The surface that this binder covered was a stretch of beta sheet on the minor tail protein of Turbidovirus, with an exposed edge strand, a short turn, and a face that mixed hydrophobic and polar side chains. The binder was a 94-residue minibinder. Every structure and outcome described here was computed, and none was measured.

Target sequence: MLFETMIQVVTANAGTMEVYYLMASDYDLDTQAGRDAAVAAIESLADNPDVQVYSIALNVIDTPQRPNGEVVKRQRMAQATTPGDYTPFWDLLGPPVS

Starting binder: SRKELKEEVLEKLKIAIIQAALDYSLLKYEESGGSVQKVTFPASEGAKEPFGEDFIRSIAEYLLEIAKEVKKEEVKKDIKKVKELLDLLNKIDN

Computed backbone of the complex, before any changes:
């Protein structure tokens, strides 16, 4: 199974809204250590007093094959709406391997 | 009350612009082959307060403009929702 994971962080400051990316290639989300590192990166961005974090989304993208043989891209998303509560991410990913 | 209705619609529009921004930025990431690291949605001059009404309206209008030729269905669906809520907000103000 081929898939890619990516975390998007939606921020706002005076006069702009921005969406940043945290790449799963930099954080091994199959492990607890990787999840902790990703959370730390998000929290570091949120610590900037000029920046407000409004949404954090985990995307899991894969290419399942339909019964008719067609290969399609599937995106699944979980959003964390409260800083410090990433339960939706972990529910989507399942228990860590290590 | 009318004020309570307006606040409810503004909250829904805030959620809708966030969803549209997430899907639009994912599209830009994919189109760039993963080289895009940030997507920026500027508010108009004078709409400085993050997620105040003017900020929300400005971001919504920006999204409608930049995404009007986007063909990806998830983004089109998000943009349709943004437009519906913006139209409703304008009707409340009448």
């Amino acid at each position: 199974m081929l898939f890619e994971t990516m975390i998007q962080v939606v921020t706002a400051n005076a006069g702009t809204m921005e969406v940043y990316y945290l790449m799963a290639s930099d954080y091994d989300l199959d492990t607890q250590a990787g999840r902790d590192a990703a959370v730390a990166a998000i929290e570091s961005l949120a610590d900037n007093p000029d920046v407000q974090v409004y949404s954090i989304a985990l995307n899991v993208i894969d290419t399942p094959q339909r019964p008719n043989g067609e290969v399609v891209k599937r995106q699944r998303m979980a959003q964390a709406t409260t800083p410090g509560d990433y339960t939706p991410f972990w529910d989507l990913l399942g228990p860590p391997v290590s | 009350s009318r004020k309570e209705l307006k606040e409810e619609v503004l909250e829904k529009l805030k959620i809708a612009i966030i969803q549209a921004a997430l899907d639009y930025s994912l599209l830009k990431y994919e189109e760039s082959g993963g080289s895009v690291q940030k997507v920026t949605f500027p508010a108009s001059e004078g709409a400085k307060e993050p997620f105040g009404e003017d900020f929300i309206r400005s971001i919504a209008e920006y999204l409608l403009e930049i995404a009007k030729e986007v063909k990806k269905e998830e983004v089109k669906k998000d943009i349709k929702k943004v437009k519906e809520l913006l139209d409703l907000l304008n009707k409340i103000d009448n």

At the start, the binder's first strand paired with the target's edge at Met17 and Val19. Its first helix lay across the sheet, from the target's Tyr54 and Val10 to Met6 and Glu4, while a loop and the second helix gathered around the target's turn near Gly15. Each mutant of the binder was made from, and compared with, the best design so far, called the reference.

The first mutant combined p.Leu13Ser with p.Lys38Met, and predicted affinity rose. Position 13, in the first helix, had no steady target contact either way. On the strand, Met38 still lay against the target's Glu18 and Tyr20 but gave up lysine's salt bridge to Glu18, and the binder's Thr40 lost its hydrogen bond to that glutamate. The contacts did not explain the gain. Both mutations entered the reference.

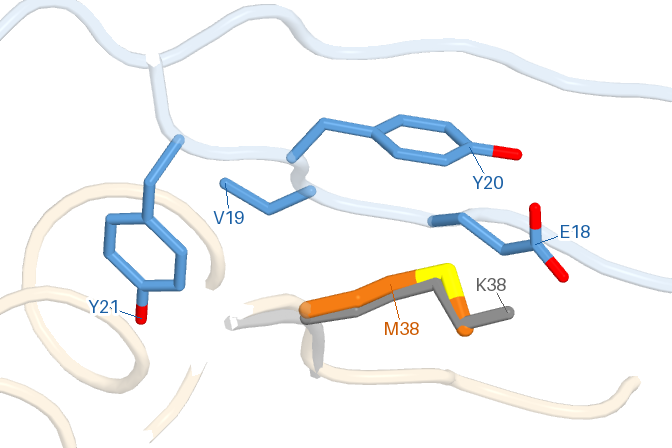
p.Lys38Met beside the target's Glu18 and Tyr20, with the old side chain gray, the new one orange and target residues blue. In every panel, a dashed line is a polar contact in that particular model; a bond that most other predictions lack is treated as absent in the text.

With p.Ile17Phe, p.Leu22Arg and p.Phe41Leu, predicted affinity fell sharply. Position 17 only grazed the target's Met17 in either form. Leu22, in the first helix, had rested on the target's Gln8, Val10, Ala57, Met77 and Gln79; arginine found a hydrogen bond to Ser55 but kept only the Val10 and Met77 packing. Leu41 preserved the strand pairing but no longer covered the target's Met17. Lost packing at either site could have been responsible.

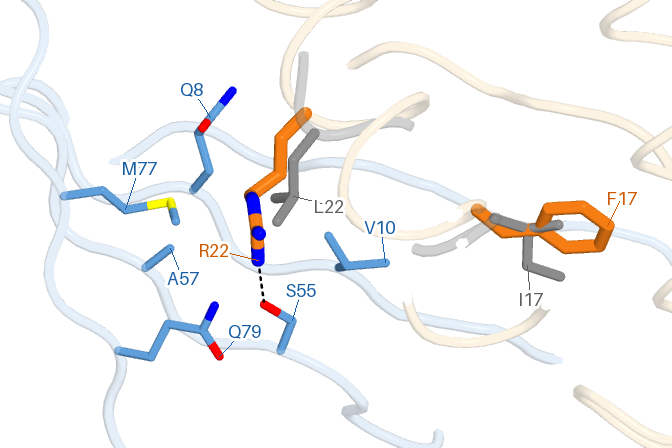
p.Leu22Arg and p.Ile17Phe, with the target's Gln8, Val10, Ser55 and Ala57.

Pairing p.Phe41Gly with p.Phe51Tyr brought a large fall in predicted affinity, and the binder could not be placed reliably. Both phenylalanines had touched the target's Met17, with Phe51 also reaching Ala12 and Tyr54 from the loop. Glycine removes the side chain and tends to weaken strands, while tyrosine adds a hydroxyl that may have had no partner.

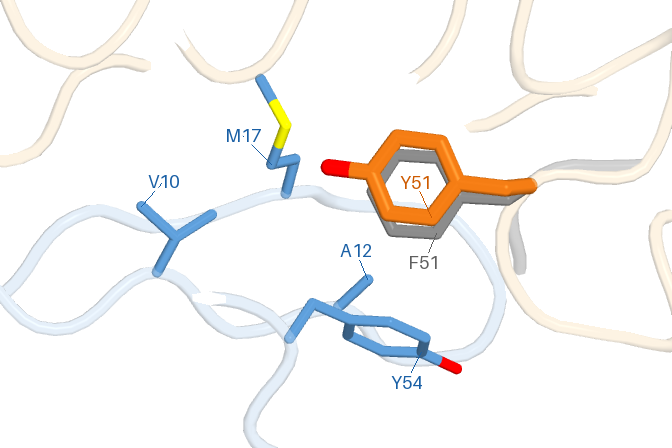
p.Phe51Tyr, laid onto the earlier design's pose, near the target's Ala12, Met17 and Tyr54.

Predicted affinity also fell steeply for p.Ala21Asn with p.Met38Ile, again without a trustworthy pose. The helix residue Ala21 had sat just within reach of the target's Met17 and Val19, a greasy setting for a polar amide. Isoleucine, shorter and branched, may also have fitted less well than methionine along the target's Glu18 and Tyr20.

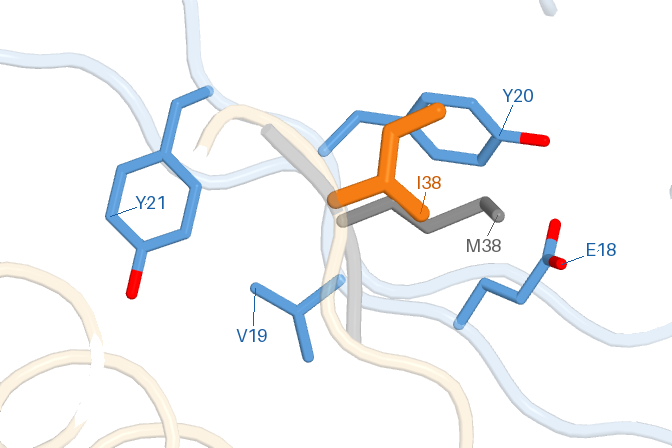
p.Met38Ile next to the target's Glu18 and Tyr20.

The mutations p.Gln37Asn and p.Glu74Asp left predicted affinity about level. Loop residue 37 bonded to the target's Tyr21 backbone to backbone, so a shorter side chain could keep the link. Asp74, in the third helix, brushed the target's Gln75, and Met38 slipped off the target's Glu18. The reference stayed as it was.

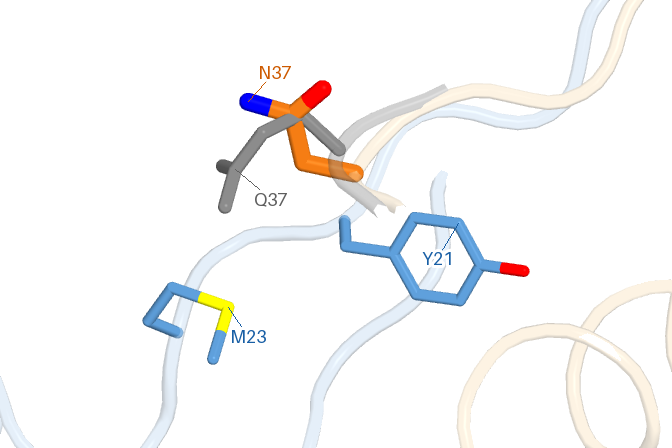
p.Gln37Asn near the target's Tyr21 and Met23.

A mutant carrying p.Leu22Lys, p.Lys68Pro and p.Lys72Asp fell in predicted affinity. Loop positions 68 and 72 made no steady target contact before or after. Like arginine, Lys22 hydrogen-bonded to the target's Ser55, but of leucine's packing partners it retained only Val10. This suggested that a polar bond was a poor trade for hydrophobic coverage, although the loop mutations might have disturbed the fold.

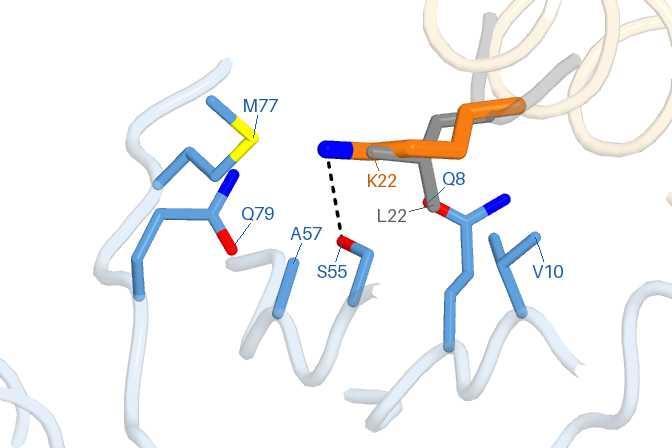
p.Leu22Lys among the target's Gln8, Val10, Ser55 and Ala57.

Next came p.Tyr29Met with p.Val39Ile, for which predicted affinity fell. Met29, in the first helix, kept tyrosine's packing on the target's Met6, Tyr21 and Met23 but had no hydroxyl to offer Glu4. Ile39 maintained the backbone pairing with the target's Val19. The missing hydrogen bond was one plausible cost, and looser packing around the binder's Leu22 was another.

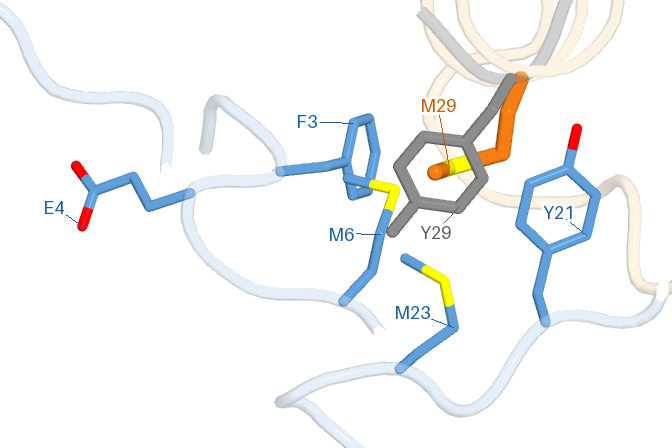
p.Tyr29Met with the target's Glu4, Met6, Tyr21 and Met23.

Two arginines, p.Phe41Arg and p.Pro50Arg, produced a steep fall in predicted affinity and left the pose uncertain. Phe41 had covered the target's Met17, and Pro50 had nestled against its Ala12 and Asn13. Long, charged side chains probably suited these close contacts poorly, and losing proline may have loosened the loop.

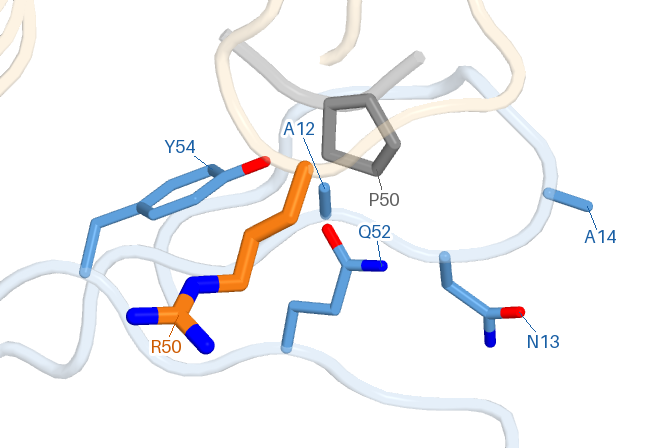
p.Pro50Arg by the target's Ala12, Asn13 and Tyr54.

For p.Ile18Met with p.Ala21Val, predicted affinity fell a long way. Both helix positions actually gained contacts: Met18 reached beyond the target's Val10 to Tyr54 and Ser55, and Val21 pressed on its Met17, which alanine had only skimmed. Perhaps the added reach and bulk kept the helix from seating well, but the contacts alone did not account for the loss.

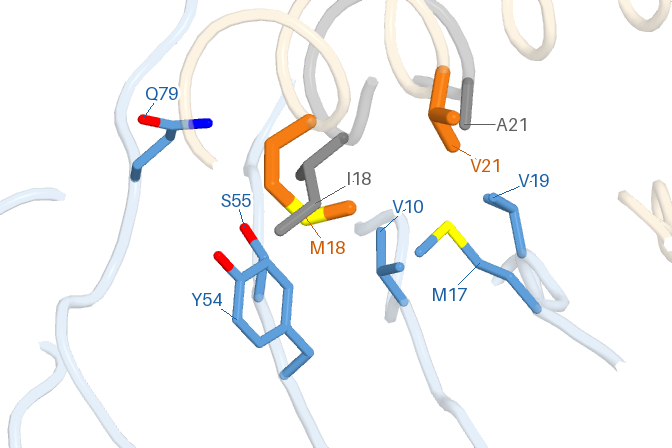
p.Ile18Met and p.Ala21Val facing the target's Val10, Met17, Tyr54 and Ser55.

Together, p.Ile18Trp, p.Leu22Ile and p.Ile59Val caused a large fall in predicted affinity, with no dependable pose. Ile18 and Leu22 had shared the target's Val10, while Ile59 touched its Met17 from the second helix. All three replacements were hydrophobic, so shape was the likelier problem, with the bulky tryptophan a natural but unproven suspect.

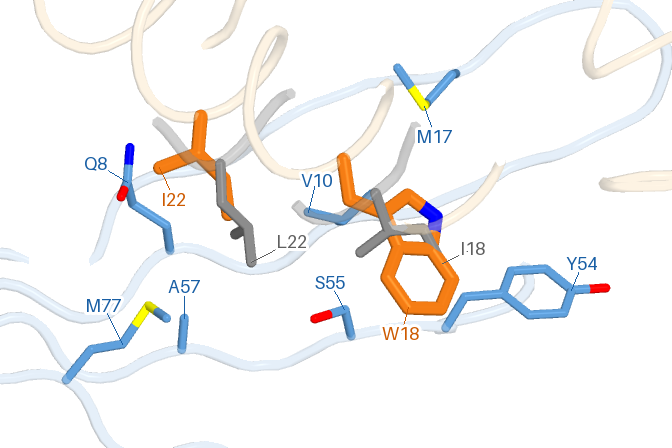
p.Leu22Ile and p.Ile18Trp over the target's Gln8, Val10, Met17 and Tyr54.

The combination of p.Ile18Val and p.Phe41Ile saw predicted affinity fall. Val18 still touched the target's Val10 and added Tyr54, and Ile41 kept both the backbone bond and the packing with its Met17. Smaller side chains may have filled these spaces less completely, though the contacts showed little beyond Leu22 leaving the target's Met77.

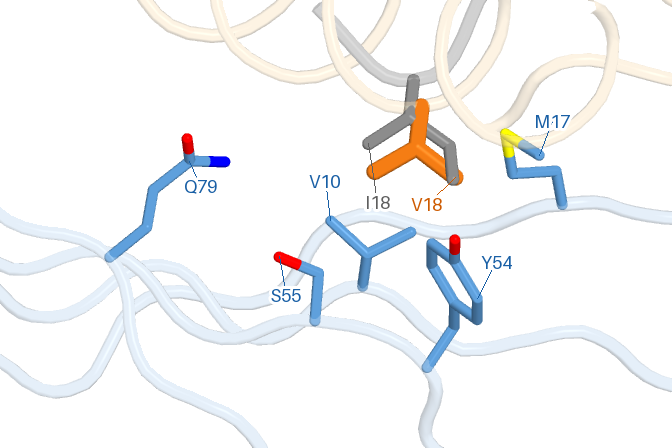
p.Ile18Val near the target's Val10 and Tyr54.

With p.Ile15Glu, p.Val36Ser and p.Met38Lys, predicted affinity rose. Helix position 15 had no steady target contact, and loop position 36 remained at the fringe of the target's Tyr21. Lys38 restored the salt bridge to the target's Glu18 while still lying along Tyr20, and the binder's Ser25 gained packing on Tyr21. Since an earlier gain had come with the opposite swap at 38, lysine could not simply take the credit; trading hydrophobic residues for polar ones outside the main contacts may have helped. All three mutations were carried forward.

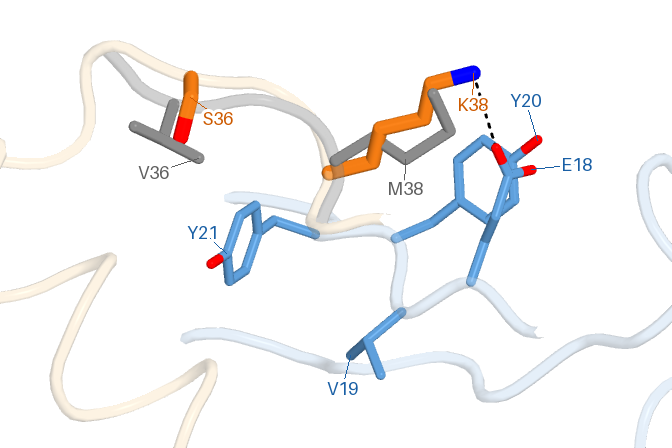
p.Met38Lys and p.Val36Ser alongside the target's Glu18, Tyr20 and Tyr21.

Predicted affinity fell when p.Ser25Asp was joined by p.Ser36Val. Ser25, in the first helix, had hydrogen-bonded to the target's Gln8 and sat against Val19 and Tyr21. Aspartate kept those contacts and added a hydrogen bond to Tyr21, but burying a charge there was probably costly. Val36 hardly touched the target. Elsewhere, Lys38 lost its salt bridge, and the binder's Lys72 approached the like-charged Lys73 of the target.

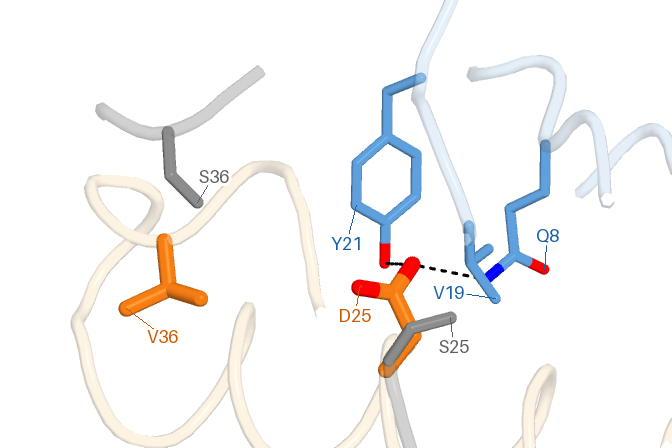
p.Ser25Asp and p.Ser36Val with the target's Gln8, Val19 and Tyr21.

The set p.Ser25Asp, p.Lys38Met and p.Glu45Pro gave a large fall in predicted affinity. Asp25 again bonded to the target's Gln8 and Tyr21, Met38 gave up the salt bridge to its Glu18, and Pro45, in a loop, made no steady contact, like the glutamate before it. Along the binder's strand, Val39 came off the target's Tyr21 and Thr40 lost its hydrogen bond to Glu18, suggesting a less snug edge.

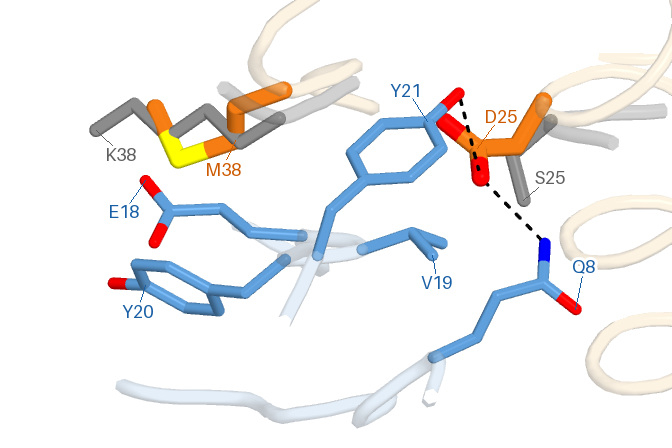
p.Ser25Asp and p.Lys38Met against the target's Gln8, Glu18, Tyr20 and Tyr21.

Another mutant carried p.Tyr29Phe, p.Glu30Tyr and p.Val39Asn, and its predicted affinity fell. Phe29 kept its packing but lost the hydrogen bond to the target's Glu4. Tyr30 took up that bond and touched the target's Met6 and Ile61, at the price of glutamate's salt bridge to Lys73. Asn39 stayed paired and added a hydrogen bond to the target's Tyr21, while Ser25 lost its bond to Gln8. The new interactions apparently did not repay the old ones.

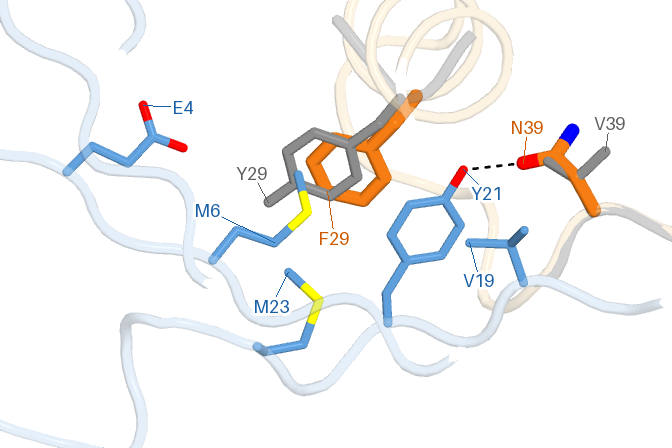
p.Tyr29Phe and p.Val39Asn near the target's Glu4, Met6, Val19 and Tyr21.

The loop mutations p.Lys48Ile and p.Phe51Met came with a rise in predicted affinity. Lys48 had only skirted the target's turn, whereas Ile48 made a backbone-to-backbone hydrogen bond with its Gly15. Met51 held on to the target's Tyr54 but let go of Ala12 and Met17, and the binder's Pro50 and Phe55 gained packing on Ala12. The loop may have settled closer around the turn. Both mutations joined the reference.

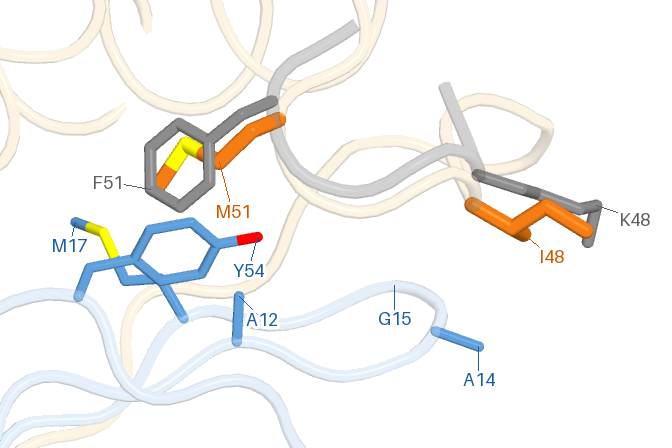
p.Phe51Met and p.Lys48Ile around the target's Ala12, Gly15, Met17 and Tyr54.

Under p.Ser25Asp, p.Lys38Met and p.Met51Phe, predicted affinity fell heavily. Phe51 recovered contact with the target's Ala12 and Met17. However, Asp25 lacked the backbone hydrogen bond that Ser25 had made to the target's Tyr21, and Met38 could form no salt bridge. The binder's Gln37 and Thr40 also lost their bonds to the target's Tyr21 and Glu18, as though the strand had begun to peel away.

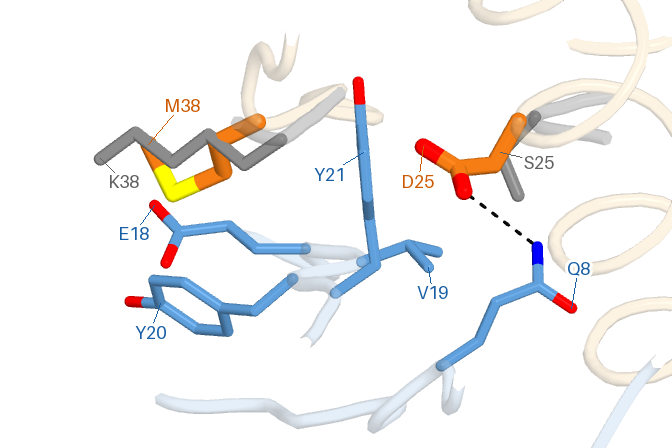
p.Ser25Asp and p.Lys38Met beside the target's Gln8, Glu18, Tyr20 and Tyr21.

A fall in predicted affinity followed p.Ser36Val with p.Met51Phe. Val36 now packed against the target's Tyr21, and Phe51 again added Ala12 and Met17. In exchange, the binder's Ile18 left the target's Tyr54 and Phe55 left its Ala12. The ring may have crowded its neighbors, though the two mutations could not be separated.

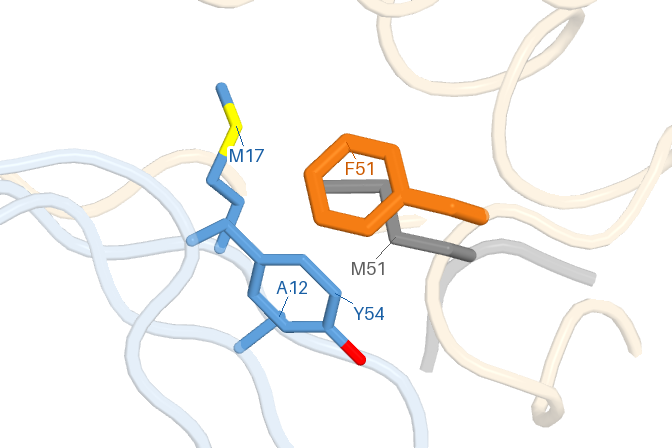
p.Met51Phe among the target's Ala12, Met17 and Tyr54.

With p.Ser25Asp, p.Met51Phe and p.Glu53Asp, the fall in predicted affinity was large. Asp25 still sat against the target's Val19 and Tyr21 but had lost the hydrogen bonds to Gln8 and Tyr21, probably leaving its charge poorly satisfied. Phe51 spread onto the target's Thr11, Ala12 and Met17, and position 53, in the second helix, stayed out of steady contact. Gln37 and Thr40 again lost their hydrogen bonds to the target.

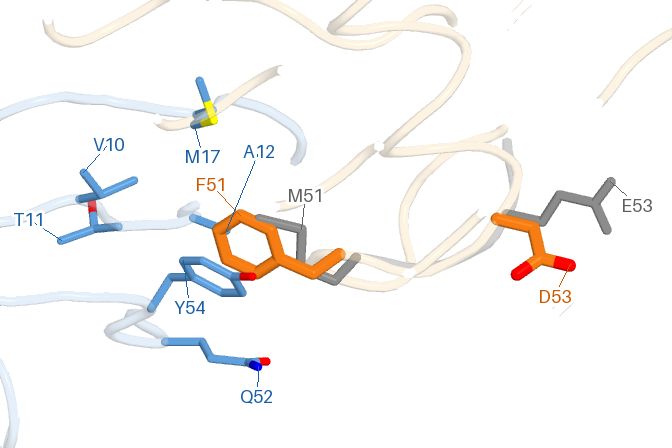
p.Met51Phe and p.Glu53Asp with the target's Thr11, Ala12, Met17 and Tyr54.

The best design overall was therefore the reference carrying p.Leu13Ser, p.Ile15Glu, p.Val36Ser, p.Lys48Ile and p.Phe51Met, with position 38 back at lysine. Its predicted affinity was far above that of the start, and its interface was modelled with confidence.

Final binder: SRKELKEEVLEKSKEAIIQAALDYSLLKYEESGGSSQKVTFPASEGAIEPMGEDFIRSIAEYLLEIAKEVKKEEVKKDIKKVKELLDLLNKIDN

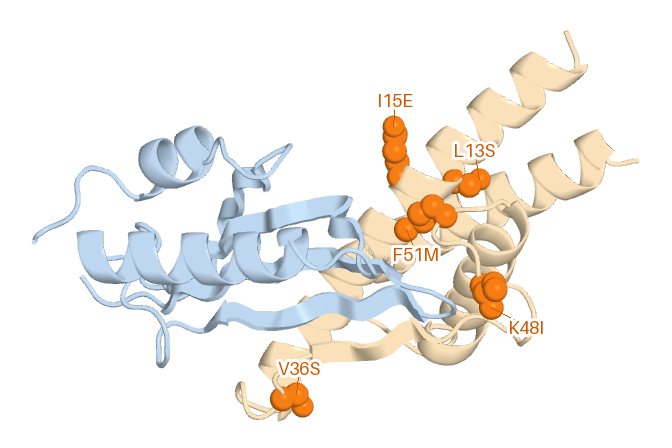
The whole final complex, with the target pale blue, the binder pale orange and side chains that differ from the start as orange spheres.

Because mutations always came in groups, the lessons for single positions remained inferences. The predictions favored a binder that extended the target's sheet, with backbone bonds from binder residues 37, 39, 41, 43 and 48 to the target's Tyr21, Val19, Met17 and Gly15. They favored hydrophobic cover of the right shape: Phe41, Phe55 and Ile59 around the target's Met17, Ile18 and Leu22 over its Val10, and Pro50 and Met51 against its Ala12 and Tyr54, respectively. Binder positions 21 and 25 did best when small, with Ser25 bonding to the target's Gln8. At the rim, the favored design paired Tyr29 with the target's Glu4, Glu30 with its Lys73, and Lys38 and Thr40 with its Glu18, and it had polar residues at 13, 15 and 36.

The predictions argued against charge at binder positions 22, 25, 41 and 50, against extra bulk at 18 and 21, and against giving up the ring at 41 or the hydroxyl at 29. Extra contacts often accompanied a fall in predicted affinity, so they were not worth having at the expense of a close fit on the sheet and an intact strand pairing.